# Matching Charge and Shape on an Aromatic Helical Face

The target was a death domain-containing protein from Cyanophyceae, or perhaps one domain of it. Its binding site poses a mixed chemical problem. Tryptophan and tyrosine side chains offer broad, partly greasy surfaces, but acidic and amide groups lie among them. A binder must cover the rings without leaving the polar groups poorly matched. Every structure and every effect on binding described here was calculated by computer; none was measured in a laboratory.

Target sequence: MNGKKYNGWNNYETWLTALWIDNEYSSYQYRCELVEEVKEEHEDEDKRENCLASSLKNWIESQNPITESTSLFTDLLNSALSEVDWQEIAENFLTE

Starting minibinder sequence: SDEEKAEDLLFQMRAALRHFAHIDDPEEKAAAAELGELVEEQAEKLPAADFIKFLKEGSELRKEKLPPSEIGERLKKLLAQ

The predicted pose of the binder on its target:
């Protein structure tokens, strides 16, 4: 995809997802815990990023309340979720 | 309470300002920093009810996907009323 950035992020969906994680104290606190966990488990930055990206994706997508029906809305939601660059979010959280 | 609501909205605005730090355009990056200073200044100056109104307007402007420079200008106009 051509890199049309949104507020310095790869795309709107990535920016929005990262903001929503940080927009609530409990979710912000939990992602900080995930960051510390991957730093403790791995010294290699690439492994840290890959692990954190996977953990963030699993955590956020597990909260999706719309998972068991096929519809216009679920198709649009899944399309938007597929645009989220979890690697970029992980890289950002690891360098804060 | 108004104080609790203001604290929640301020937390949200501070999160948005941290994420604006990724902006590459130097003018918009500077505008984001100026917006951060404005927000912290109003947190000290405004009663909670007025600060809530200020922060809610900031939230609506972010939903319109406006850049920091425009958000800042619109919030300054709100304060001038």
């Amino acid at each position: 995809m051509n890199g049309k950035k949104y507020n310095g992020w790869n795309n709107y969906e990535t920016w929005l997802t990262a903001l929503w994680i940080d927009n609530e104290y409990s979710s912000y606190q939990y992602r900080c815990e995930l960051v510390e966990e991957v730093k403790e488990e791995h010294e290699d930055e690439d492994k840290r990023e890959n692990c954190l990206a996977s953990s963030l994706k699993n955590w956020i997508e597990s909260q999706n309340p719309i998972t068991e029906s096929t519809s216009l809305f679920t198709d649009l939601l899944n399309s938007a979720l597929s645009e989220v660059d979890w690697q970029e979010i992980a890289e950002n959280f690891l360098t804060e | 309470s108004d104080e609790e609501k203001a604290e929640d909205l301020l937390f949200q605005m501070r999160a948005a300002l941290r994420h604006f730090a990724h902006i590459d355009d130097p003018e918009e990056k500077a505008a984001a920093a100026e917006l951060g200073e404005l927000v912290e200044e109003q947190a000290e100056k405004l009663p909670a009810a007025d600060f809530i109104k200020f922060l809610k307007e900031g939230s609506e402007l972010r939903k319109e996907k406006l850049p920091p420079s425009e958000i800042g200008e619109r919030l300054k106009k709100l304060l001038a009323q």

In the starting model, helix 1 of the binder carried most of the interface. Its F11 lay against the target's N23, E24, Y25 and Y28, while R18 formed a salt bridge with the target's D22. H19 touched W9, A18, L19 and D22 and hydrogen-bonded to D22. In the loop that follows, H22 met G8, W9 and N92, and I23 met N7. A later loop placed K65 against Y12. This was the first working design, the version against which the next change was judged.

## 1. F11→R, R18→Y, H22→Y, K65→F

Four mutations were made together, two in helix 1 and two in loops. The variant was less likely to bind, by the model, and the working design stayed as it was. In that design F11 covered N23, E24, Y25 and Y28, R18 paired with D22, H22 hydrogen-bonded to N92, and K65 touched Y12. The variant could not be placed reliably, so its new contacts are unknown. Losing the positive charge of R18 beside D22 may have contributed, but the four effects cannot be separated.

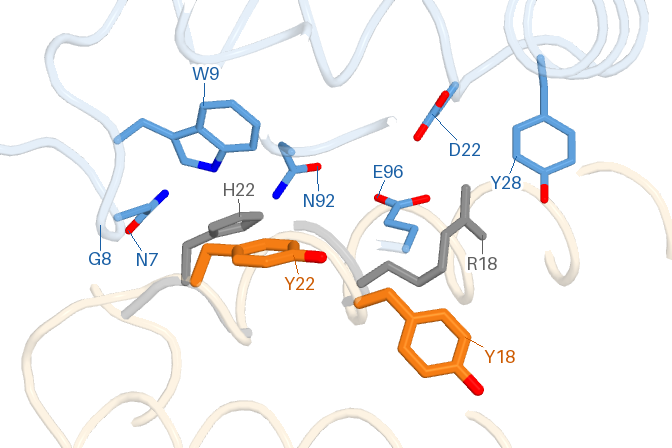
Close-up of H22→Y and R18→Y laid onto the earlier pose, with old side chains gray, new ones orange, and target residues including W9, D22 and N92 blue. Throughout, dashed lines are the polar contacts of just the one model drawn; the description keeps to bonds found in a majority of the models.

## 2. D2→A, I52→V, E64→Q

This step changed D2 in helix 1 and both I52 and E64 in helix 3. The trio was predicted to boost binding and became the working design. None of the three residues had a steady contact with the target before or after. Elsewhere, the binder's R62 gained contact with the target's L19, but the contacts do not show which mutation mattered, or why.

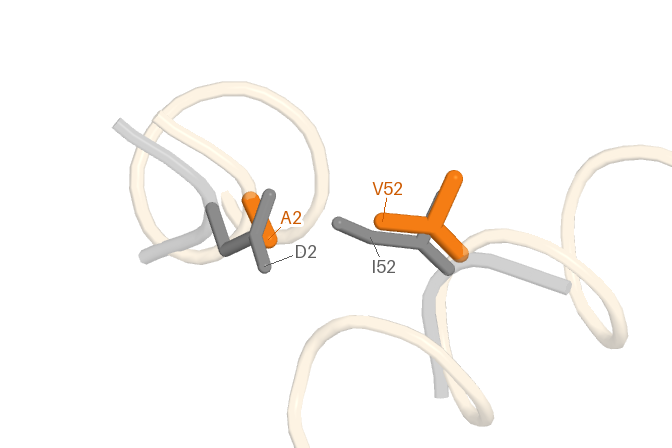
Close-up of D2→A and I52→V, with no target residue near enough to be drawn.

## 3. K65→W

A single mutation replaced the loop residue K65 with tryptophan. The modelled interface deteriorated greatly, and K65 was kept. The lysine had rested against the target's Y6 and Y12; with tryptophan, no dependable placement emerged. One plausible reason is that the bulky, uncharged ring could not replace a slender, positively charged chain beside the tyrosines.

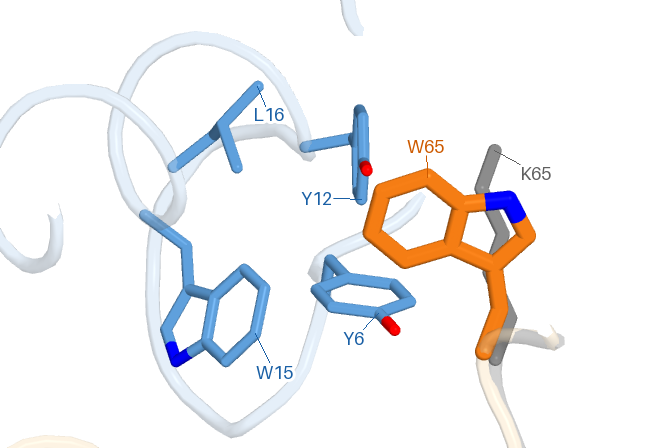
Close-up of K65→W laid onto the earlier pose, with the target's Y6, Y12, W15 and L16.

## 4. H19→R

The next mutation, also made alone, put arginine at H19, in the middle of helix 1. By the score, the variant was far inferior, so the working design did not change. H19 had touched W9, A18, L19 and D22 of the target and hydrogen-bonded to D22. The arginine variant had no trustworthy pose. Arginine could still offer D22 a positive charge, so charge alone was probably not enough; the compact aromatic ring of histidine may matter here.

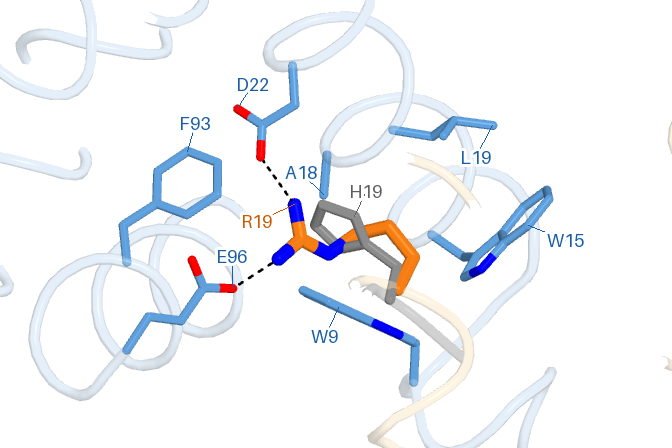
Close-up of H19→R, with target residues including W9, W15, L19 and D22.

## 5. A15→H, H19→N, I23→Q

Here A15 and H19 in helix 1 changed along with I23 in the following loop. Binding was predicted to diminish severely, and all three mutations were dropped. Before the change, A15 sat against the target's D22 and N23, H19 made the contacts described in step 4, and I23 touched N7. The model gave no reliable arrangement afterwards. Asparagine lacks histidine's aromatic ring, which may have hurt, although the other two mutations could share the blame.

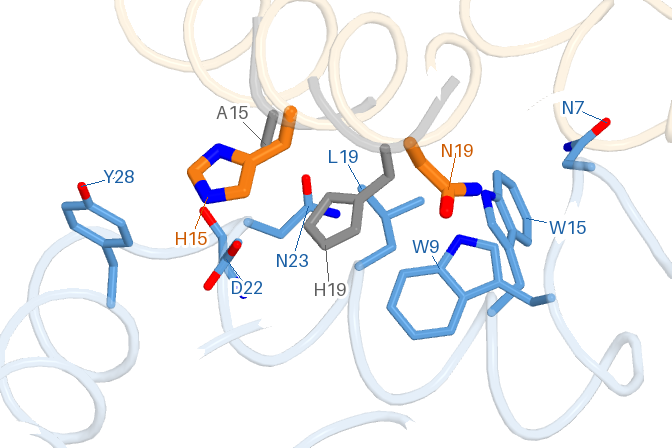
Close-up of H19→N and A15→H laid onto the earlier pose, with target residues including W9, W15, D22 and N23.

## 6. A16→T

A16, in helix 1, became threonine. The modelled interface improved, and T16 entered the working design. Both alanine and threonine made only slight contact with the target's L19, while the neighboring H19 lost its contact with W9. Those changes do not explain the gain.

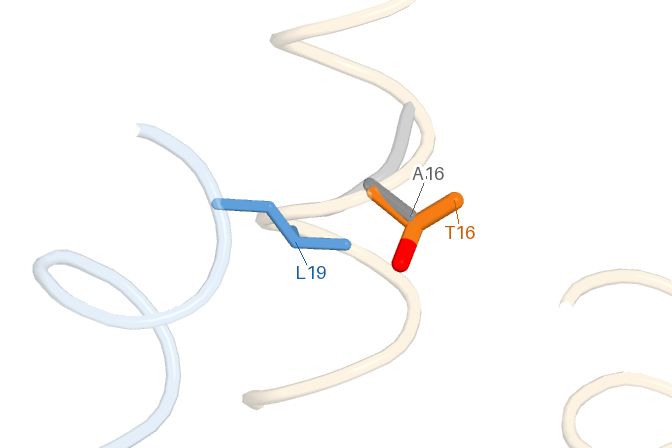
Close-up of A16→T, with the target's L19.

## 7. H22→K

This mutation exchanged H22, in the loop after helix 1, for lysine. The variant was much more likely to bind, by the model, and K22 was carried forward. Histidine had touched the target's G8, W9 and N92 and hydrogen-bonded to N92. Lysine kept all of that and added a salt bridge with E88. The new pairing of opposite charges probably accounts for much of the predicted gain, since this was the only mutation made.

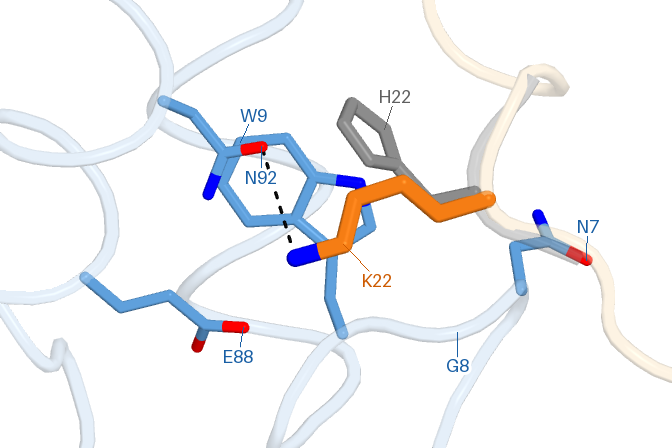
Close-up of H22→K, with the target's N7, G8, W9, E88 and N92.

## 8. H19→Q

Position 19 was tested again, this time with glutamine alone. The result was far inferior by the score, and H19 remained. In the working design, the histidine side chain hydrogen-bonded to D22, its backbone hydrogen-bonded to the target's W15, and the residue touched W15, A18, L19 and D22. Glutamine hydrogen-bonded to W9 and touched W9, W15, A18 and L19, but lost D22 and the backbone bond. Like arginine and asparagine, it has no aromatic ring, which may be what this spot misses.

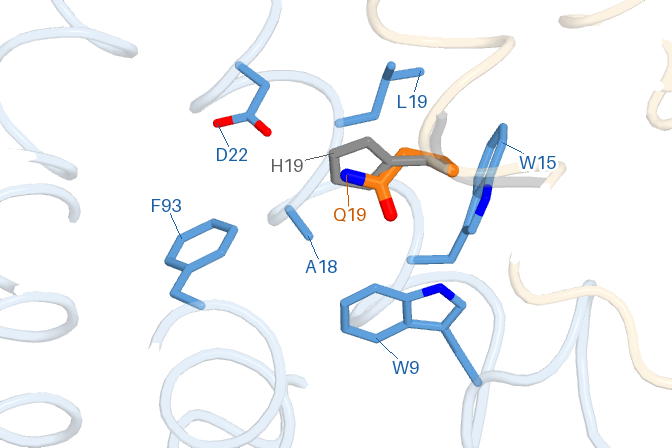
Close-up of H19→Q, with target residues including W9, W15, L19 and D22.

## 9. F11→P, R62→P, K65→E

Two prolines and a glutamate entered together, at F11 in helix 1, R62 in helix 3 and K65 in the loop beyond it. Binding was predicted to diminish sharply, leaving the working design unchanged. F11 had covered N23, E24, Y25 and Y28, but P11 made only slight contact with Y28. R62 had touched W15 and L19; P62 kept only L19. E65 hydrogen-bonded to Y12 but lost Y6. The whole pose shifted, and R18 lost its salt bridge with D22. Q12 gained hydrogen bonds to the backbone of D22 and N23, evidently without compensating. Proline offers far less aromatic surface than phenylalanine, one likely handicap among several.

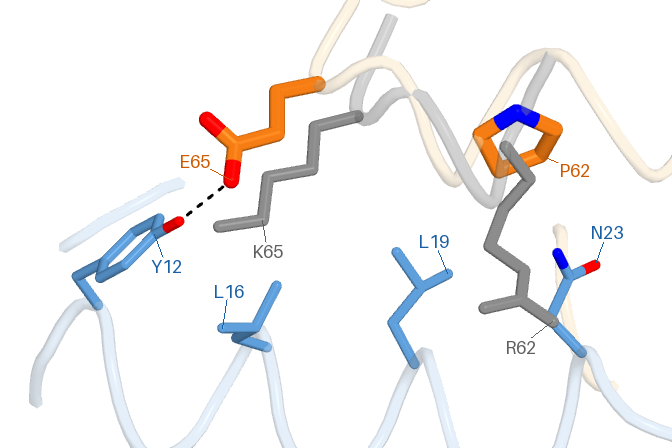
Close-up of R62→P and K65→E, with the old binder laid onto the new pose and the target's Y12, L16, L19 and N23.

## 10. K65→L

Leucine replaced K65 in a single mutation. The modelled interface became much worse, so lysine was retained. K65 had touched the target's Y6 and Y12, whereas L65 touched only Y12. Leucine is greasy but uncharged, and the loss suggests that lysine's positive charge was useful beside these electron-rich rings.

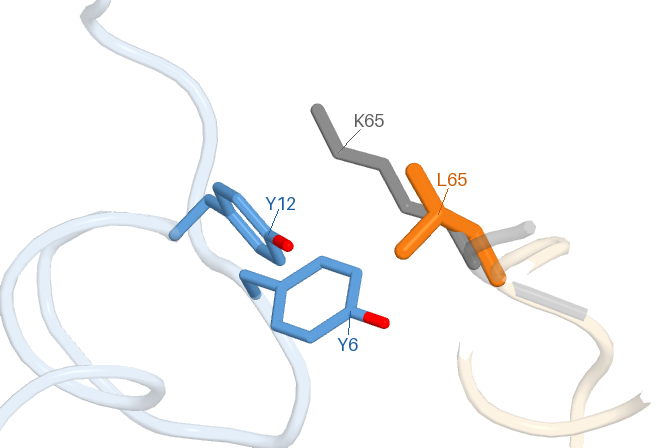
Close-up of K65→L, with the target's Y6 and Y12.

## 11. T16→A, K22→H, V52→I, K63→R

Three of these mutations restored residues from the starting design, at positions 16, 22 and 52; the fourth changed K63 in helix 3. The set was far less likely to bind, by the model, and was not adopted. H22 kept contact with G8 and W9 and a hydrogen bond to N92, but the salt bridge with E88 was gone. A16 still made only slight contact with L19, and positions 52 and 63 had no steady target contact. H19 also lost its contacts with W15, while A15 gained N23. The missing charge pair at E88 is a reasonable explanation, in line with step 7, though not one isolated here.

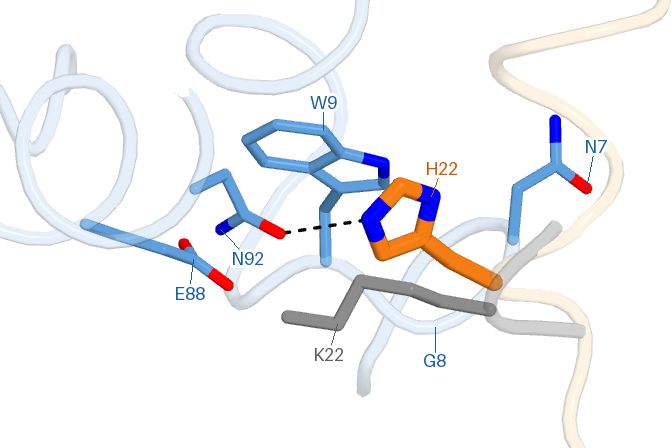
Close-up of K22→H, with the target's N7, G8, W9, E88 and N92.

## 12. F11→Y, I23→V, R62→E

This step altered F11 in helix 1, I23 in the loop after it and R62 in helix 3. It was predicted to weaken binding greatly, and the working design stood. Y11 gained a hydrogen bond to the backbone of the target's D22 but gave up contact with E24 and Y28. V23 kept the backbone hydrogen bond and contact with N7. E62 hydrogen-bonded to W15 but no longer reached L19. H19 exchanged its backbone bond to W15 for one to W9, and K22 lost its hydrogen bond to N92. Replacing arginine's positive charge with a negative one on this partly acidic target may have hurt, but no single mutation can be held responsible.

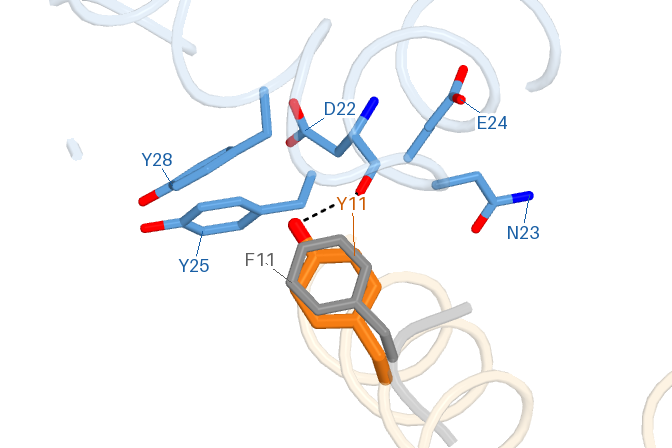
Close-up of F11→Y, with the target's D22, N23, E24, Y25 and Y28.

## 13. L66→A

L66, in the loop near the end of the binder, became alanine. The prediction was essentially unchanged, and the working design kept L66. Neither side chain had a steady contact with the target, which fits the neutral result.

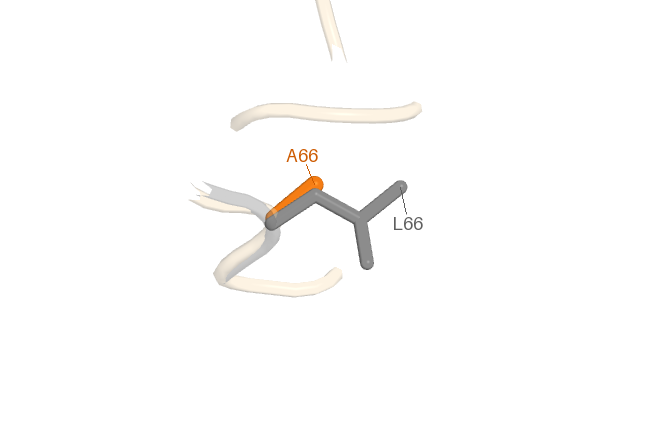
Close-up of L66→A, with no target residue near enough to be drawn.

## 14. A15→I, R18→E, F20→Y, K22→F

Three helix 1 residues and the loop residue K22 changed together. By the score, this variant was far inferior, and none of its mutations was kept. A15 had touched D22, R18 had formed a salt bridge with D22, F20 had met N7 and W15, and K22 had paired with E88. The model found no dependable pose for the variant. Glutamate at position 18 would place negative charge near the negative D22, a likely source of repulsion, though the other mutations may also have done harm.

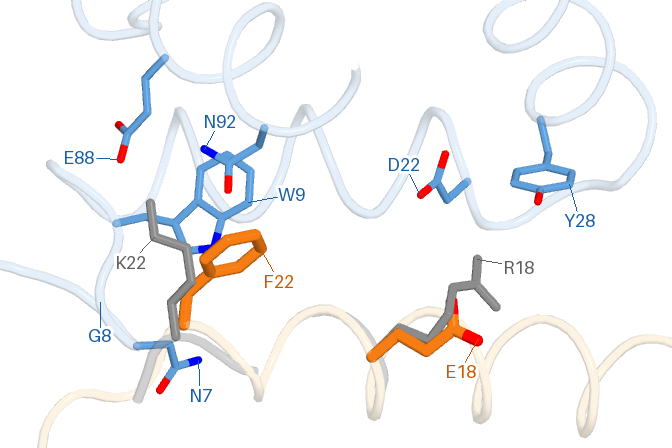
Close-up of K22→F and R18→E laid onto the earlier pose, with target residues including W9, D22, E88 and N92.

## 15. Q12→Y, A15→V, K22→P, K65→D

Two mutations fell in helix 1 and two in loops. The modelled interface deteriorated badly, and the working design was retained. Q12 had touched N23, A15 had touched D22, K22 had bonded with E88 and N92, and K65 had rested on Y6 and Y12. No reliable new contacts could be assigned. The loss of two lysine charges is a plausible cause, but the larger residues at positions 12 and 15 leave the matter open.

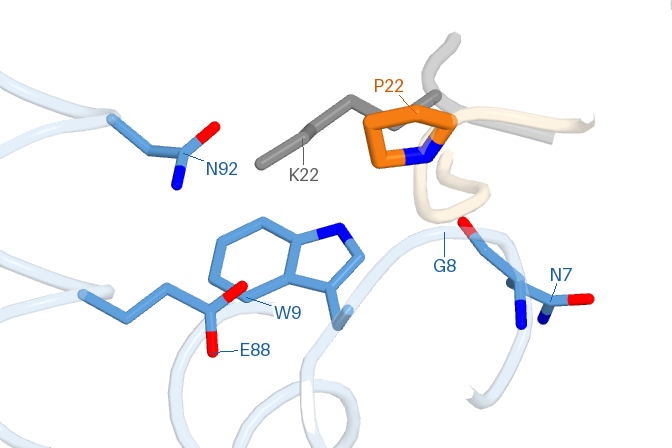
Close-up of K22→P laid onto the earlier pose, with the target's N7, G8, W9, E88 and N92.

## 16. T16→I, L17→V, K63→R, L66→A

The mutations here lay at neighboring positions 16 and 17 in helix 1, at K63 in helix 3 and at L66 in the nearby loop. Together they were predicted to boost binding, and all four joined the working design. I16 made fuller contact with the target's L19 than T16 had. R63 gained a slight contact with Y12, and the unchanged A15 gained N23. Positions 17 and 66 still had no steady target contact. Isoleucine's larger greasy surface against L19 may have helped, but the contributions were not separated.

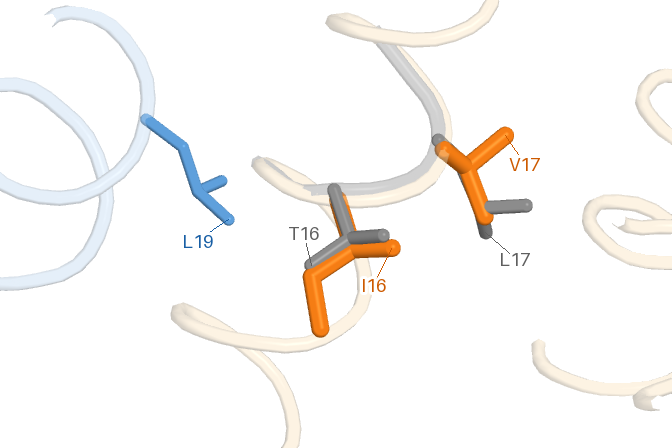
Close-up of T16→I and L17→V, with the target's L19.

## The final design and its lessons

The last working design was also the best overall, predicted to bind far better than the starting design, with a confidently modelled interface.

Final minibinder sequence: SAEEKAEDLLFQMRAIVRHFAKIDDPEEKAAAAELGELVEEQAEKLPAADFVKFLKEGSELRRQKAPPSEIGERLKKLLAQ

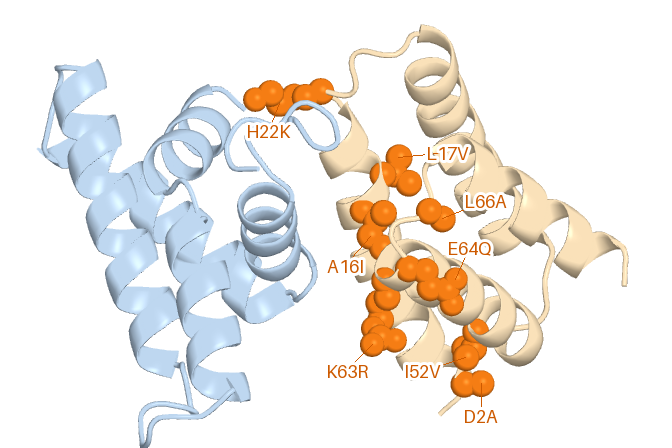
The whole final complex, with the target pale blue, the binder pale orange, and side chains that differ from the start shown as orange spheres.

The predictions favor a binder that matches this target's charges while fitting its aromatic surface. The clearest lesson concerns position 22, where lysine alone brought a large predicted gain and a salt bridge with E88. Position 19 favors histidine, which reaches W15, A18, L19 and D22; arginine and glutamine each failed there alone, and asparagine failed in a group. Position 65 favors lysine against Y12. Tryptophan and leucine were each far worse alone, and phenylalanine, glutamate and aspartate appeared only in losing groups. Contact with Y6 is not essential, since the final model lacks it.

Other lessons are more tentative. Phenylalanine at position 11 covers N23, E24, Y25 and Y28, and R18 pairs with D22; replacements at both sites lost, but always in company. The same doubt applies to keeping a small alanine at 15, arginine at 62 and isoleucine at 23. At position 16, threonine improved on alanine by itself, and isoleucine followed in a successful group. The safest course is to avoid removing positive charge near D22 and E88, or trading the aromatic ring at position 19 for a merely polar chain. The gains that came with mutations far from the target remain unexplained.